Engineer: What is the target?

Analyst: It is an antitoxin Xre-like helix-turn-helix domain-containing protein from Gammaproteobacteria, possibly just one domain of it.

Engineer: Our binder is an antibody Fv, numbered sequentially along each chain.

Target sequence: MTARTREQPDPAMVLSKAVLNAARQLTLRQDELGRVLGVHRSAITRLKKNLDLQPDSKQGELALLLIRAARALFALTGGDEDWIRHFMRSPNHLTDV

Starting design: VH: EVQLVESGGGLIQPGGSLRLSCAASGLTISDKYMHWVRQAPGKGLEWVSVLDLDGNTYYADSVKGRFTISRNNSKNTLYLQMNSLRAEDTAIYYCARLYGFGFDSWGQGTLVTVSS VL: DIQMTQSPSSVSASVGDRVTITCRASQGVDFELAWYQQKPGKAPQLLIYAAEYLQSGVPPRFSGSGSGTDFTLTITSLQPEDFASYYCQQSYDKTSLTFGGGTKVEIK

Predicted starting complex, target first:
């Protein structure tokens, strides 16, 4: 019943949590997520602490693309995390639709 | 703290030209996704144009080839050059900043009337 | 372009009523959907971003839900100040954004 007493996340926090969840679902290591976003792995460590990935940045654009890819793969596999893990680690499967 | 102030609207005949300005304060337009959105009298909102982070420009089909979005960073001002104006371009024109997932900053709008 | 179909086009309701507005995208837009309120003679104001998150200062009687193609804005207890037009808008295509046709909420 309390109006807005819980944290009102800003768009940076929303994006940061979404991309970290996407990376977890895709079983990406921190260095692999860094390569996707075009940053060093140490920047990923800071991202996990601060949740401050700016949507109006190149890193933010790349994060959104990764989130979209993760959501599409999750929908196609019905959320089968074992299948996703196998697909992500298989070079032959990275080229399949 | 963010203010966007549009100007340059007015009455113009079909085929004429106008340049709209959007003076910004409280944000730096050169590192934002800046847009123009219009609304014809009594109608809904229509997206018009964007200037992206890399300086690329994109336009709604209804204005392609006639309108040009641009900016002057030293003046912190966004522009919309409107050429070959038509009656259907009559609208209030808003500048707006897209922050992630929504337009969180809007100007007050400037009215453009295209009438013979 | 991604077409956004909004319904109803208008609704009349009493103070205290629950009002539901729907928005359907012609293709999937994930969670990249926003809702705006516009009062007569004023610029639009962001209500909800990323389908479900309230913009700062928006009362909790507003809520958003949905993903993909089907989205809903709900006002759980309509107040007199909620008389306005409401628009959905997708930002999935950053090079061609689109708005729904709008819903006018009239209070009786």
């Amino acid at each position: 019943m309390t109006a807005r007493t819980r944290e009102q996340p800003d768009p940076a926090m929303v994006l940061s949590k979404a991309v970290l969840n996407a990376a977890r679902q895709l079983t990406l290591r921190q260095d692999e997520l860094g390569r996707v976003l075009g940053v060093h792995r140490s920047a990923i460590t800071r991202l996990k602490k601060n949740l401050d990935l700016q949507p109006d940045s190149k890193q933010g654009e790349l994060a959104l693309l990764l989130i979209r890819a993760a959501r599409a793969l999750f929908a196609l596999t019905g959320g089968d995390e074992d299948w996703i893990r196998h697909f992500m680690r298989s070079p032959n499967h990275l080229t399949d639709v | 703290e963010v203010q966007l102030v549009e100007s340059g609207g007015g009455l113009i005949q079909p085929g004429g030209s106008l340049r709209l300005s959007c003076a910004a304060s409280g944000l730096t337009i050169s590192d934002k996704y800046m847009h123009w959105v219009r609304q014809a009298p009594g109608k809904g909102l229509e997206w018009v144009s964007v200037l992206d982070l890399d300086g690329n420009t994109y336009y709604a089909d209804s204005v392609k080839g006639r309108f040009t979005i641009s900016r002057n960073n030293s003046k912190n001002t966004l522009y919309l050059q409107m050429n070959s104006l038509r009656a259907e371009d009559t609208a209030i024109y808003y500048c707006a900043r897209l922050y992630g997932f929504g337009f969180d900053s809007w100007g007050q709008g400037t009215l453009v009337t295209v009438s013979s | 372009d991604i077409q956004m179909t909004q319904s109803p086009s208008s609704v009349s309701a009493s103070v205290g009523d629950r009002v539901t507005i729907t928005c359907r995208a012609s293709q999937g837009v994930d969670f990249e959907l926003a809702w705006y309120q516009q009062k007569p003679g004023k610029a639009p104001q962001l209500l909800i971003y990323a389908a479900e998150y309230l913009q700062s200062g928006v009362p909790p009687r507003f809520s958003g839900s949905g993903s993909g193609t089907d989205f809903t804005l709900t006002i759980t207890s309509l107040q007199p100040e909620d008389f306005a037009s409401y628009y959905c808008q997708q930002s999935y295509d950053k090079t061609s954004l689109t708005f729904g046709g709008g819903t006018k909420v009239e209070i009786k």

Where does it sit?

Analyst: The site runs from a loop into a helix around P9 to L15, through the Q54 to S57 loop, and along a helix bearing E61, L64, R68 and R71. Target residues have no prefix, while H: and L: mark the antibody's heavy and light chains. All structures and outcomes here are computed, not measured, with each effect judged by comparing predicted interfaces.

Engineer: The first mutant is H:Y33V + H:L53I + L:Y53L. H:Y33 lies against D56 and hydrogen-bonds to E61, H:L53 contacts D56 and S57, and L:Y53 covers P9 and V14. What happens?

Analyst: It is predicted to bind far worse than the start, and the model cannot place it reliably. Losing both aromatic rings and a hydrogen bond may contribute, but no single replacement can be blamed. We keep the starting design.

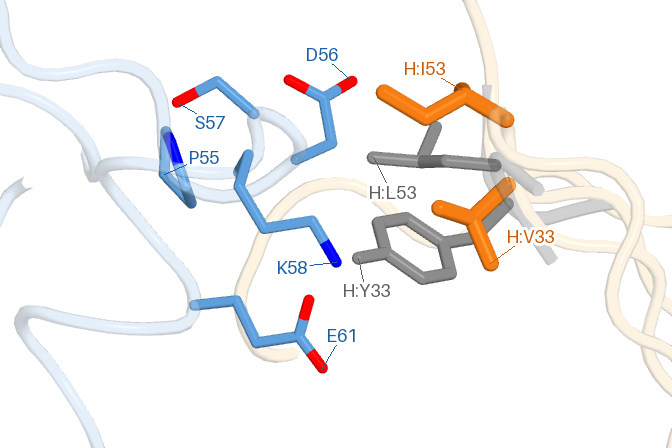
H:Y33V and H:L53I near target D56, S57 and E61, with old side chains gray, new ones orange and target residues blue. Each close-up shows one of several predicted models, with close polar atoms joined by dashes; the description keeps to bonds found in a majority of the models.

Engineer: What about L:D30F? That CDR-L1 aspartate rests against R71.

Analyst: Computed binding goes up. The phenylalanine contacts R68 as well as R71. An acid might seem the natural partner for arginine, but this one made no salt bridge, and a ring can lie along arginine's aliphatic stem and flat charged end. That probably explains the gain, and this becomes the best design so far.

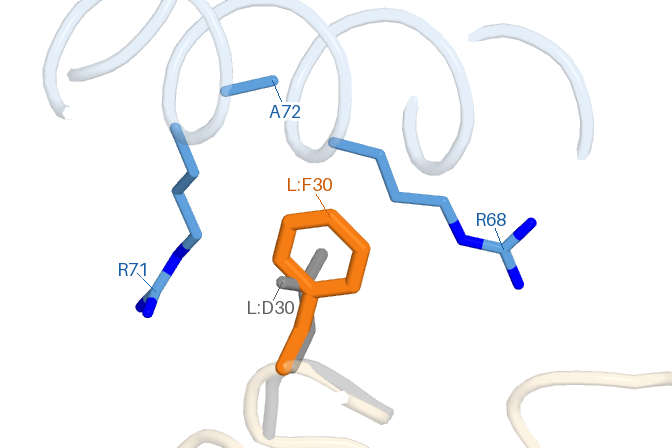
L:D30F with target R68, R71 and A72.

Engineer: On that background comes H:Y99L, in CDR-H3. The tyrosine contacts P11, P55 and D56 and hydrogen-bonds to Q54.

Analyst: The calculation strongly disfavors it and finds no dependable arrangement of the complex. Leucine has neither a flat face for the prolines nor a hydroxyl for Q54, and either loss could matter. H:Y99 stays.

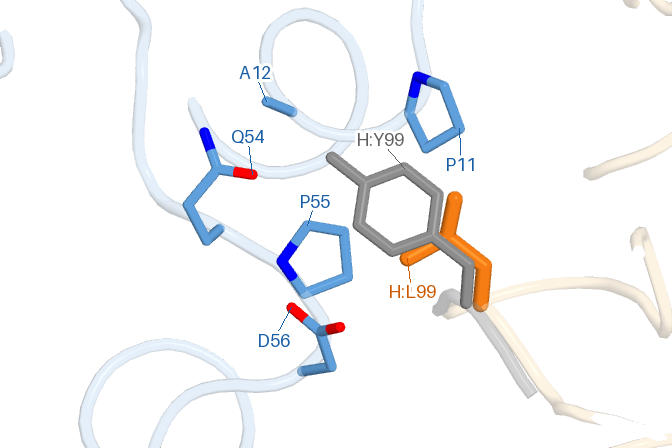
H:Y99L with target P11, Q54, P55 and D56.

Engineer: And L:Y49F? This framework tyrosine hydrogen-bonds to the backbone of P9 and lies against D10, P11 and V14.

Analyst: That mutant is predicted to bind better, so it joins L:D30F in the best design so far. The ring keeps D10, P11 and V14, while the hydrogen bond goes. The contacts alone don't explain the gain. Perhaps burying the hydroxyl beside this largely nonpolar patch costs more than its bond returns.

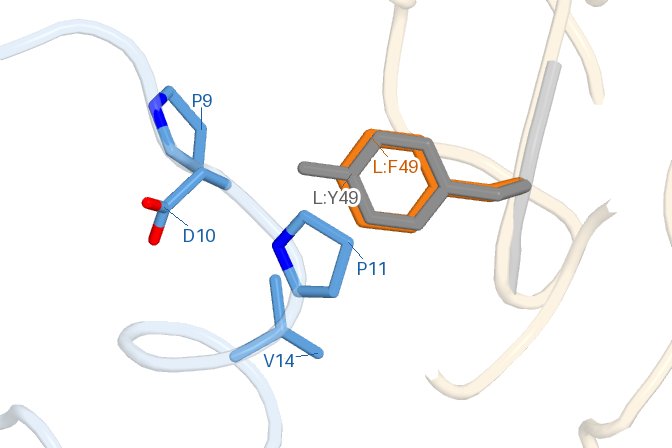
L:Y49F with target P9, D10, P11 and V14.

Engineer: How does L:F30W fare, given that the phenylalanine touches R68 and R71?

Analyst: Computed binding drops sharply. Tryptophan contacts R71 and A72 but leaves R68, and neighboring L:F31 loses its contact with L64. The larger ring seems to fit differently and disturb the loop's packing, so we retain L:F30.

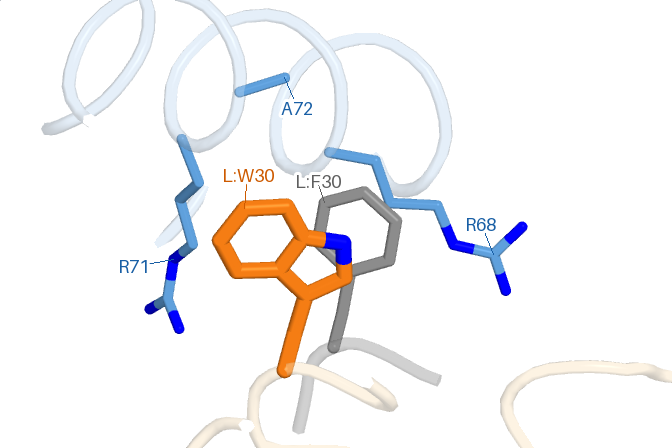
L:F30W with target R68, R71 and A72.

Engineer: Take H:Y33D, in CDR-H1. The tyrosine now lies against both D56 and E61, still hydrogen-bonding to E61.

Analyst: By the model, it is much less likely to bind, and its placement is uncertain. Aspartate would bring a negative charge toward two acidic target residues, so repulsion is a plausible cause. The replacement is dropped.

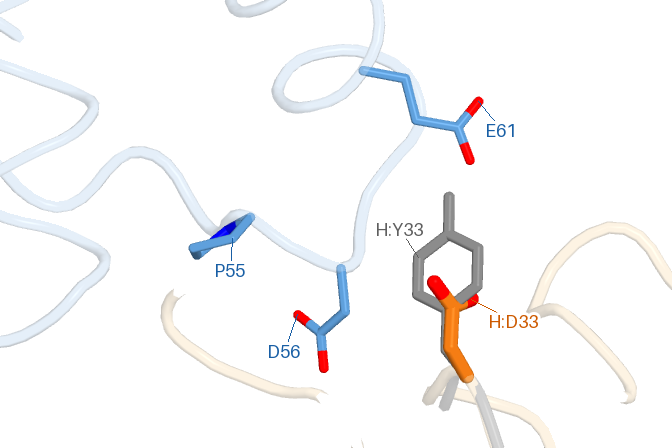
H:Y33D laid onto the earlier design's pose, with target P55, D56 and E61.

Engineer: In CDR-L3, L:K94 only grazes L64. What does L:K94W do?

Analyst: It is predicted to bind much worse, with no trustworthy pose, and lysine stays. So faint a contact doesn't account for the result. Tryptophan may be too bulky here, or the positive charge may matter.

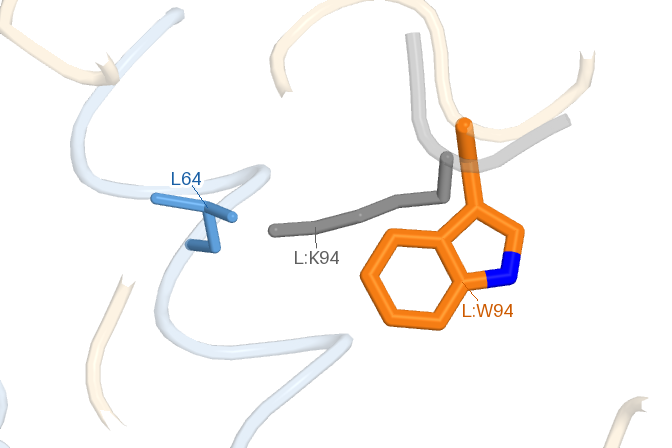
L:K94W laid onto the earlier design's pose, with target L64.

Engineer: Then there is L:L54V, in CDR-L2, where leucine just brushes P9.

Analyst: Computed binding is about the same. Valine makes only glancing contact with R6 and Q8, which suggests a peripheral position. The best design so far is unchanged.

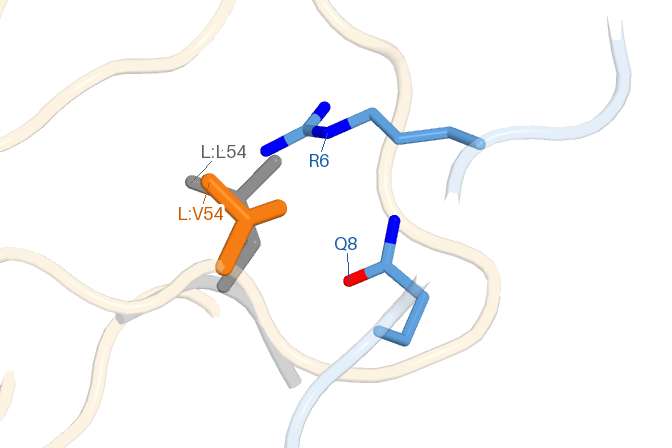
L:L54V with target R6 and Q8.

Engineer: Consider H:K32G + H:F101R + L:E32M. H:K32 is at the fringe of D56, H:F101 contacts P11 and L15, and L:E32 lies against L64 while forming a salt bridge with R68.

Analyst: This mutant is heavily disfavored by the calculation, which settles on no reliable complex. It puts a charge where a ring met nonpolar residues, removes a salt bridge and may loosen CDR-H1 with a glycine. Any of these could hurt, and none is kept.

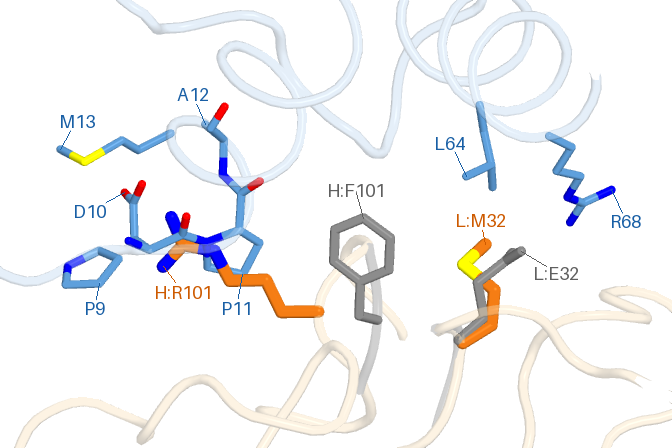
H:F101R and L:E32M laid onto the earlier design's pose, with target residues including P11, L64 and R68.

Engineer: What of H:L53Y, in CDR-H2? In the best design so far, that leucine contacts S57.

Analyst: The model sees little difference in binding. Tyrosine trades S57 for contact with D56 and a hydrogen bond to E61. There is apparently room for a ring, but the exchange seems to come out even, so leucine remains.

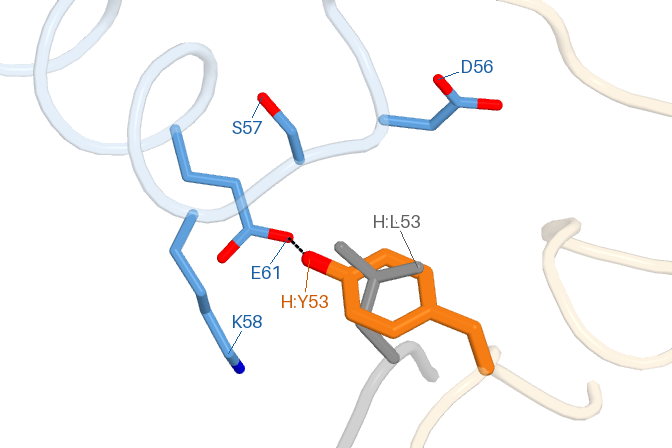
H:L53Y with target D56, S57, K58 and E61.

Engineer: And H:Y33N, replacing the tyrosine that touches D56 and E61 and hydrogen-bonds to the latter?

Analyst: Predicted binding hardly moves. Asparagine hydrogen-bonds to D56, while H:D54 ends up near the like charge of E61, possibly offsetting some benefit. Asparagine is about the size of aspartate, so their different results suggest that charge, more than the missing ring, was the trouble with H:Y33D. We keep tyrosine at this step.

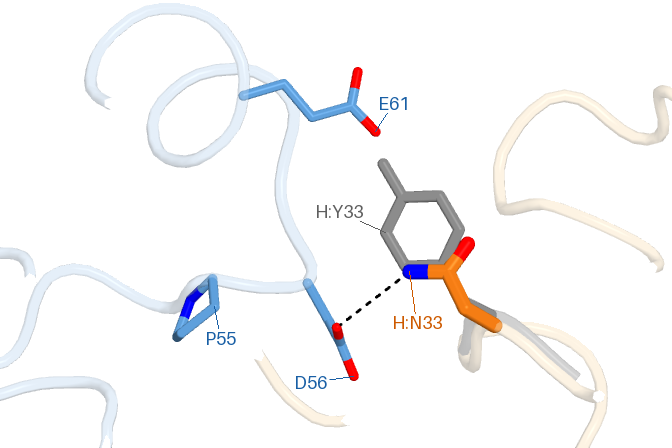
H:Y33N with target P55, D56 and E61.

Engineer: H:G100, in CDR-H3, has only slight contact with P55. What comes of H:G100T?

Analyst: Computed binding falls steeply, and the pose becomes unreliable. Glycine may allow a close approach or a backbone turn that branched threonine cannot manage. The replacement is discarded.

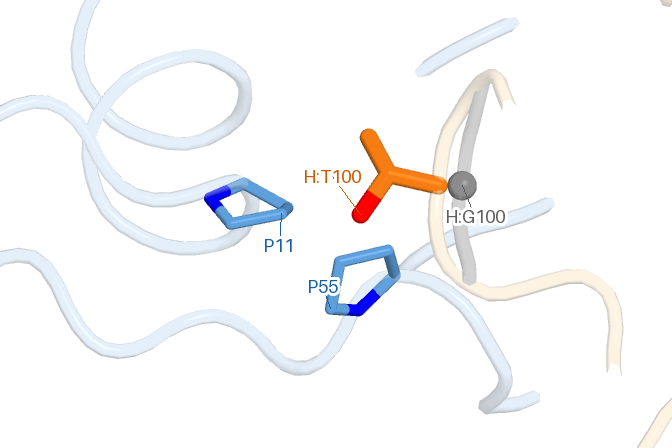
H:G100T with target P11 and P55.

Engineer: Next is H:F101Y + L:Y53M + L:S56G. H:F101 sits against P11 and L15, L:Y53 covers P9 and V14, and L:S56 skims Q8.

Analyst: It is far less likely to bind, by the model, which offers no convincing placement. A hydroxyl near L15 or the loss of the ring over P9 and V14 could be costly, but their effects can't be separated from each other or from the glycine's. The best design so far stands.

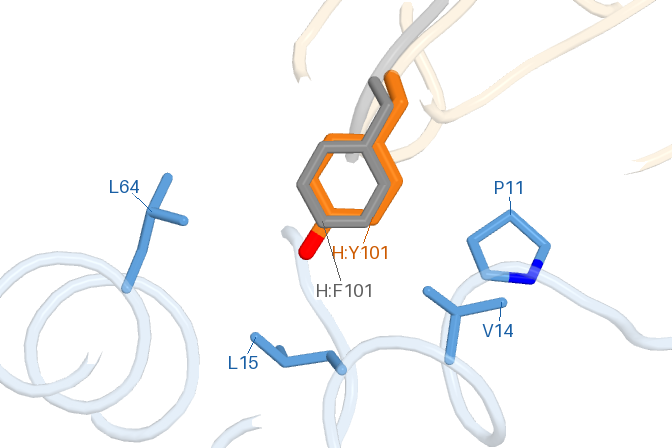
H:F101Y with target P11, V14, L15 and L64.

Engineer: How about H:Y99L + L:F31Y + L:Y53H? H:Y99 contacts P11, P55 and D56 and bonds to Q54, L:F31 meets L64, I67 and R71, and L:Y53 lies on P9 and V14.

Analyst: The calculation strongly disfavors this mutant and leaves its position on the target uncertain. H:Y99L caused a large loss by itself, so it could account for this one, and we learn little about the light-chain replacements. Nothing carries forward.

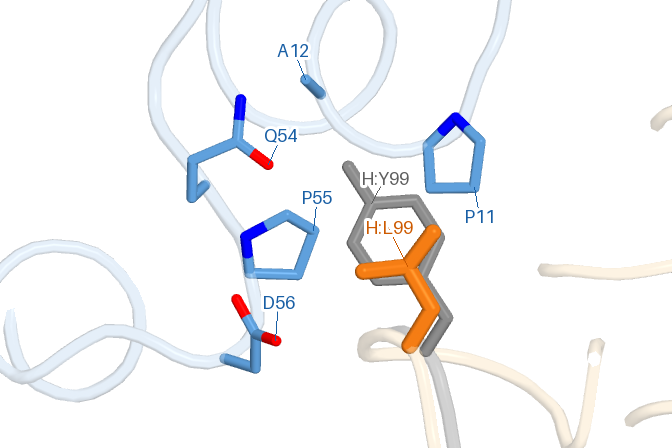
H:Y99L with target P11, Q54, P55 and D56.

Engineer: H:D31, in CDR-H1, is only just in touch with D56. What does H:D31K do?

Analyst: It is predicted to bind about equally well. The new lysine also stays at the margin of D56, although its neighbor H:K32 gains a salt bridge to that residue. An ion pair at the edge may be worth little because water competes for it. Aspartate is retained.

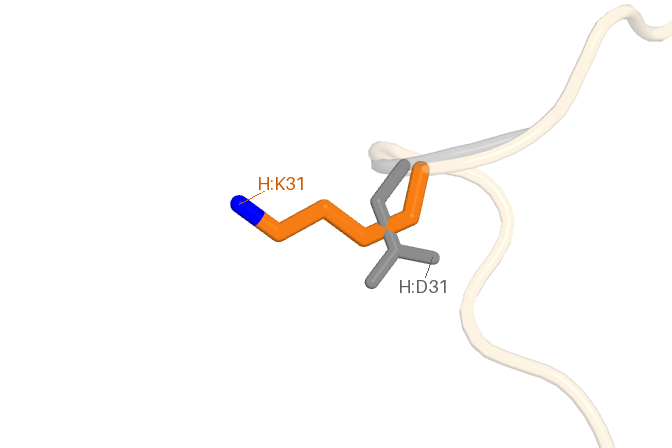
H:D31K, with no target residue close enough to be drawn.

Engineer: Now H:Y33N + H:L53W + L:L54V. H:Y33 contacts D56 and E61 with its hydrogen bond to E61, H:L53 touches S57, and L:L54 grazes P9.

Analyst: Computed binding goes up, making this the best design so far. H:W53 spreads across D56, S57, K58 and E61 and hydrogen-bonds to E61, H:N33 bonds to D56, and L:V54 still only grazes P9. The gain comes even though H:D54 loses its salt bridge with K58 and H:Y99 loses contact with D56.

H:Y33N and L:L54V each made little difference alone, which points toward tryptophan's broad coverage. But H:L53W never appears alone, and it may need the room that asparagine leaves.

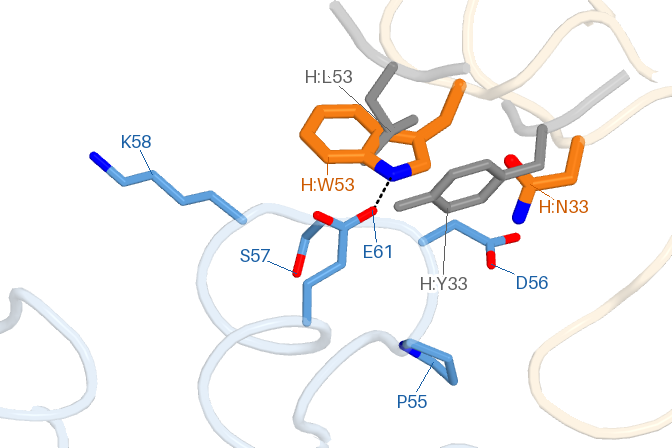
H:L53W and H:Y33N with target D56, S57, K58 and E61.

Engineer: What if L:V54L restores the leucine, where valine brushes P9?

Analyst: Predicted binding is essentially unchanged, with leucine lightly touching Q8 and P9. That suggests the preceding gain comes from the heavy-chain pair. Valine stays in the best design so far.

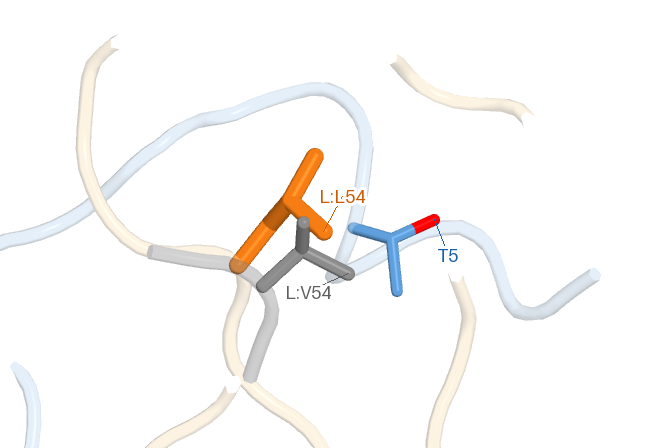
L:V54L with target T5.

Engineer: And H:G100A? Here the glycine makes faint contact with P11, P55 and D56.

Analyst: The mutant is predicted to bind far worse. Alanine does press against P55, but that added contact brings no net benefit. Since threonine also fared badly, the position probably needs glycine's small size or backbone freedom. We keep it.

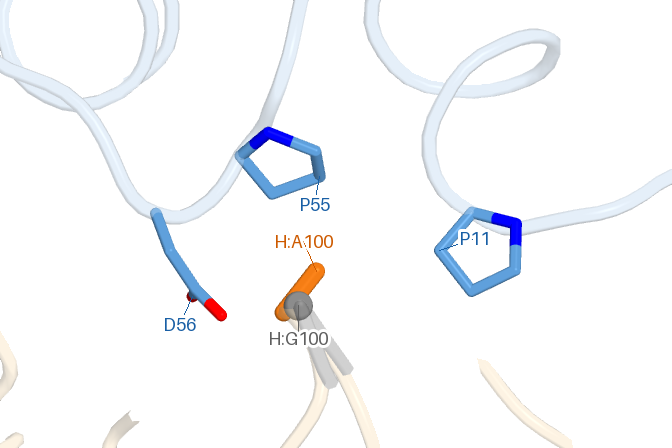
H:G100A with target P11, P55 and D56.

Engineer: Which design comes out best overall?

Analyst: The one carrying H:Y33N + H:L53W + L:D30F + L:Y49F + L:L54V. It is predicted to bind far better than the start, and the model is confident about its interface.

Final design: VH: EVQLVESGGGLIQPGGSLRLSCAASGLTISDKNMHWVRQAPGKGLEWVSVLDWDGNTYYADSVKGRFTISRNNSKNTLYLQMNSLRAEDTAIYYCARLYGFGFDSWGQGTLVTVSS VL: DIQMTQSPSSVSASVGDRVTITCRASQGVFFELAWYQQKPGKAPQLLIFAAEYVQSGVPPRFSGSGSGTDFTLTITSLQPEDFASYYCQQSYDKTSLTFGGGTKVEIK

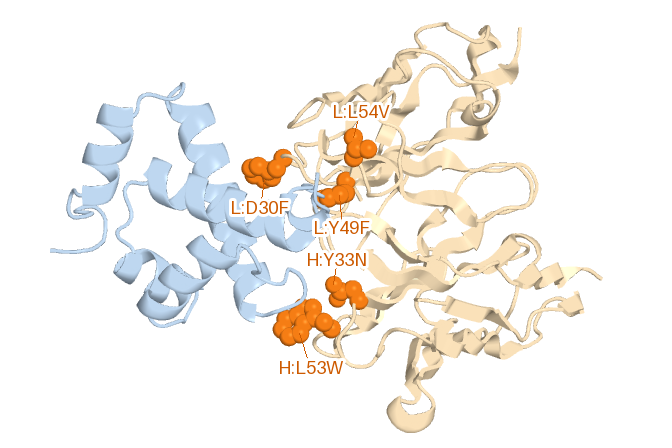
The whole final complex, with the target pale blue, the binder pale orange and side chains that differ from the start as orange spheres.

Engineer: So what does this target want from a binder?

Analyst: The predictions favor aromatic rings fitted to each patch: L:F30 along R68 and R71, L:F49 over P9 to V14, and H:Y99 against P11 and P55 with a hydrogen bond to Q54. Around D56 to E61, they favor broad H:W53 paired with small, neutral H:N33, both forming hydrogen bonds. H:G100 is best left without a side chain.

H:F101, L:F31 and L:Y53 supply further nonpolar packing, and L:E32 pairs with R68, though these are only replaced in combinations, so their individual importance is uncertain. L:Y92 also contacts R68, and L:S56 hydrogen-bonds to Q8. The peripheral H:D31 and L:V54 appear tolerant.

The calculations argue against an acid at H:33, leucine at H:99, even a methyl group at H:100, and tryptophan at L:30 or L:94.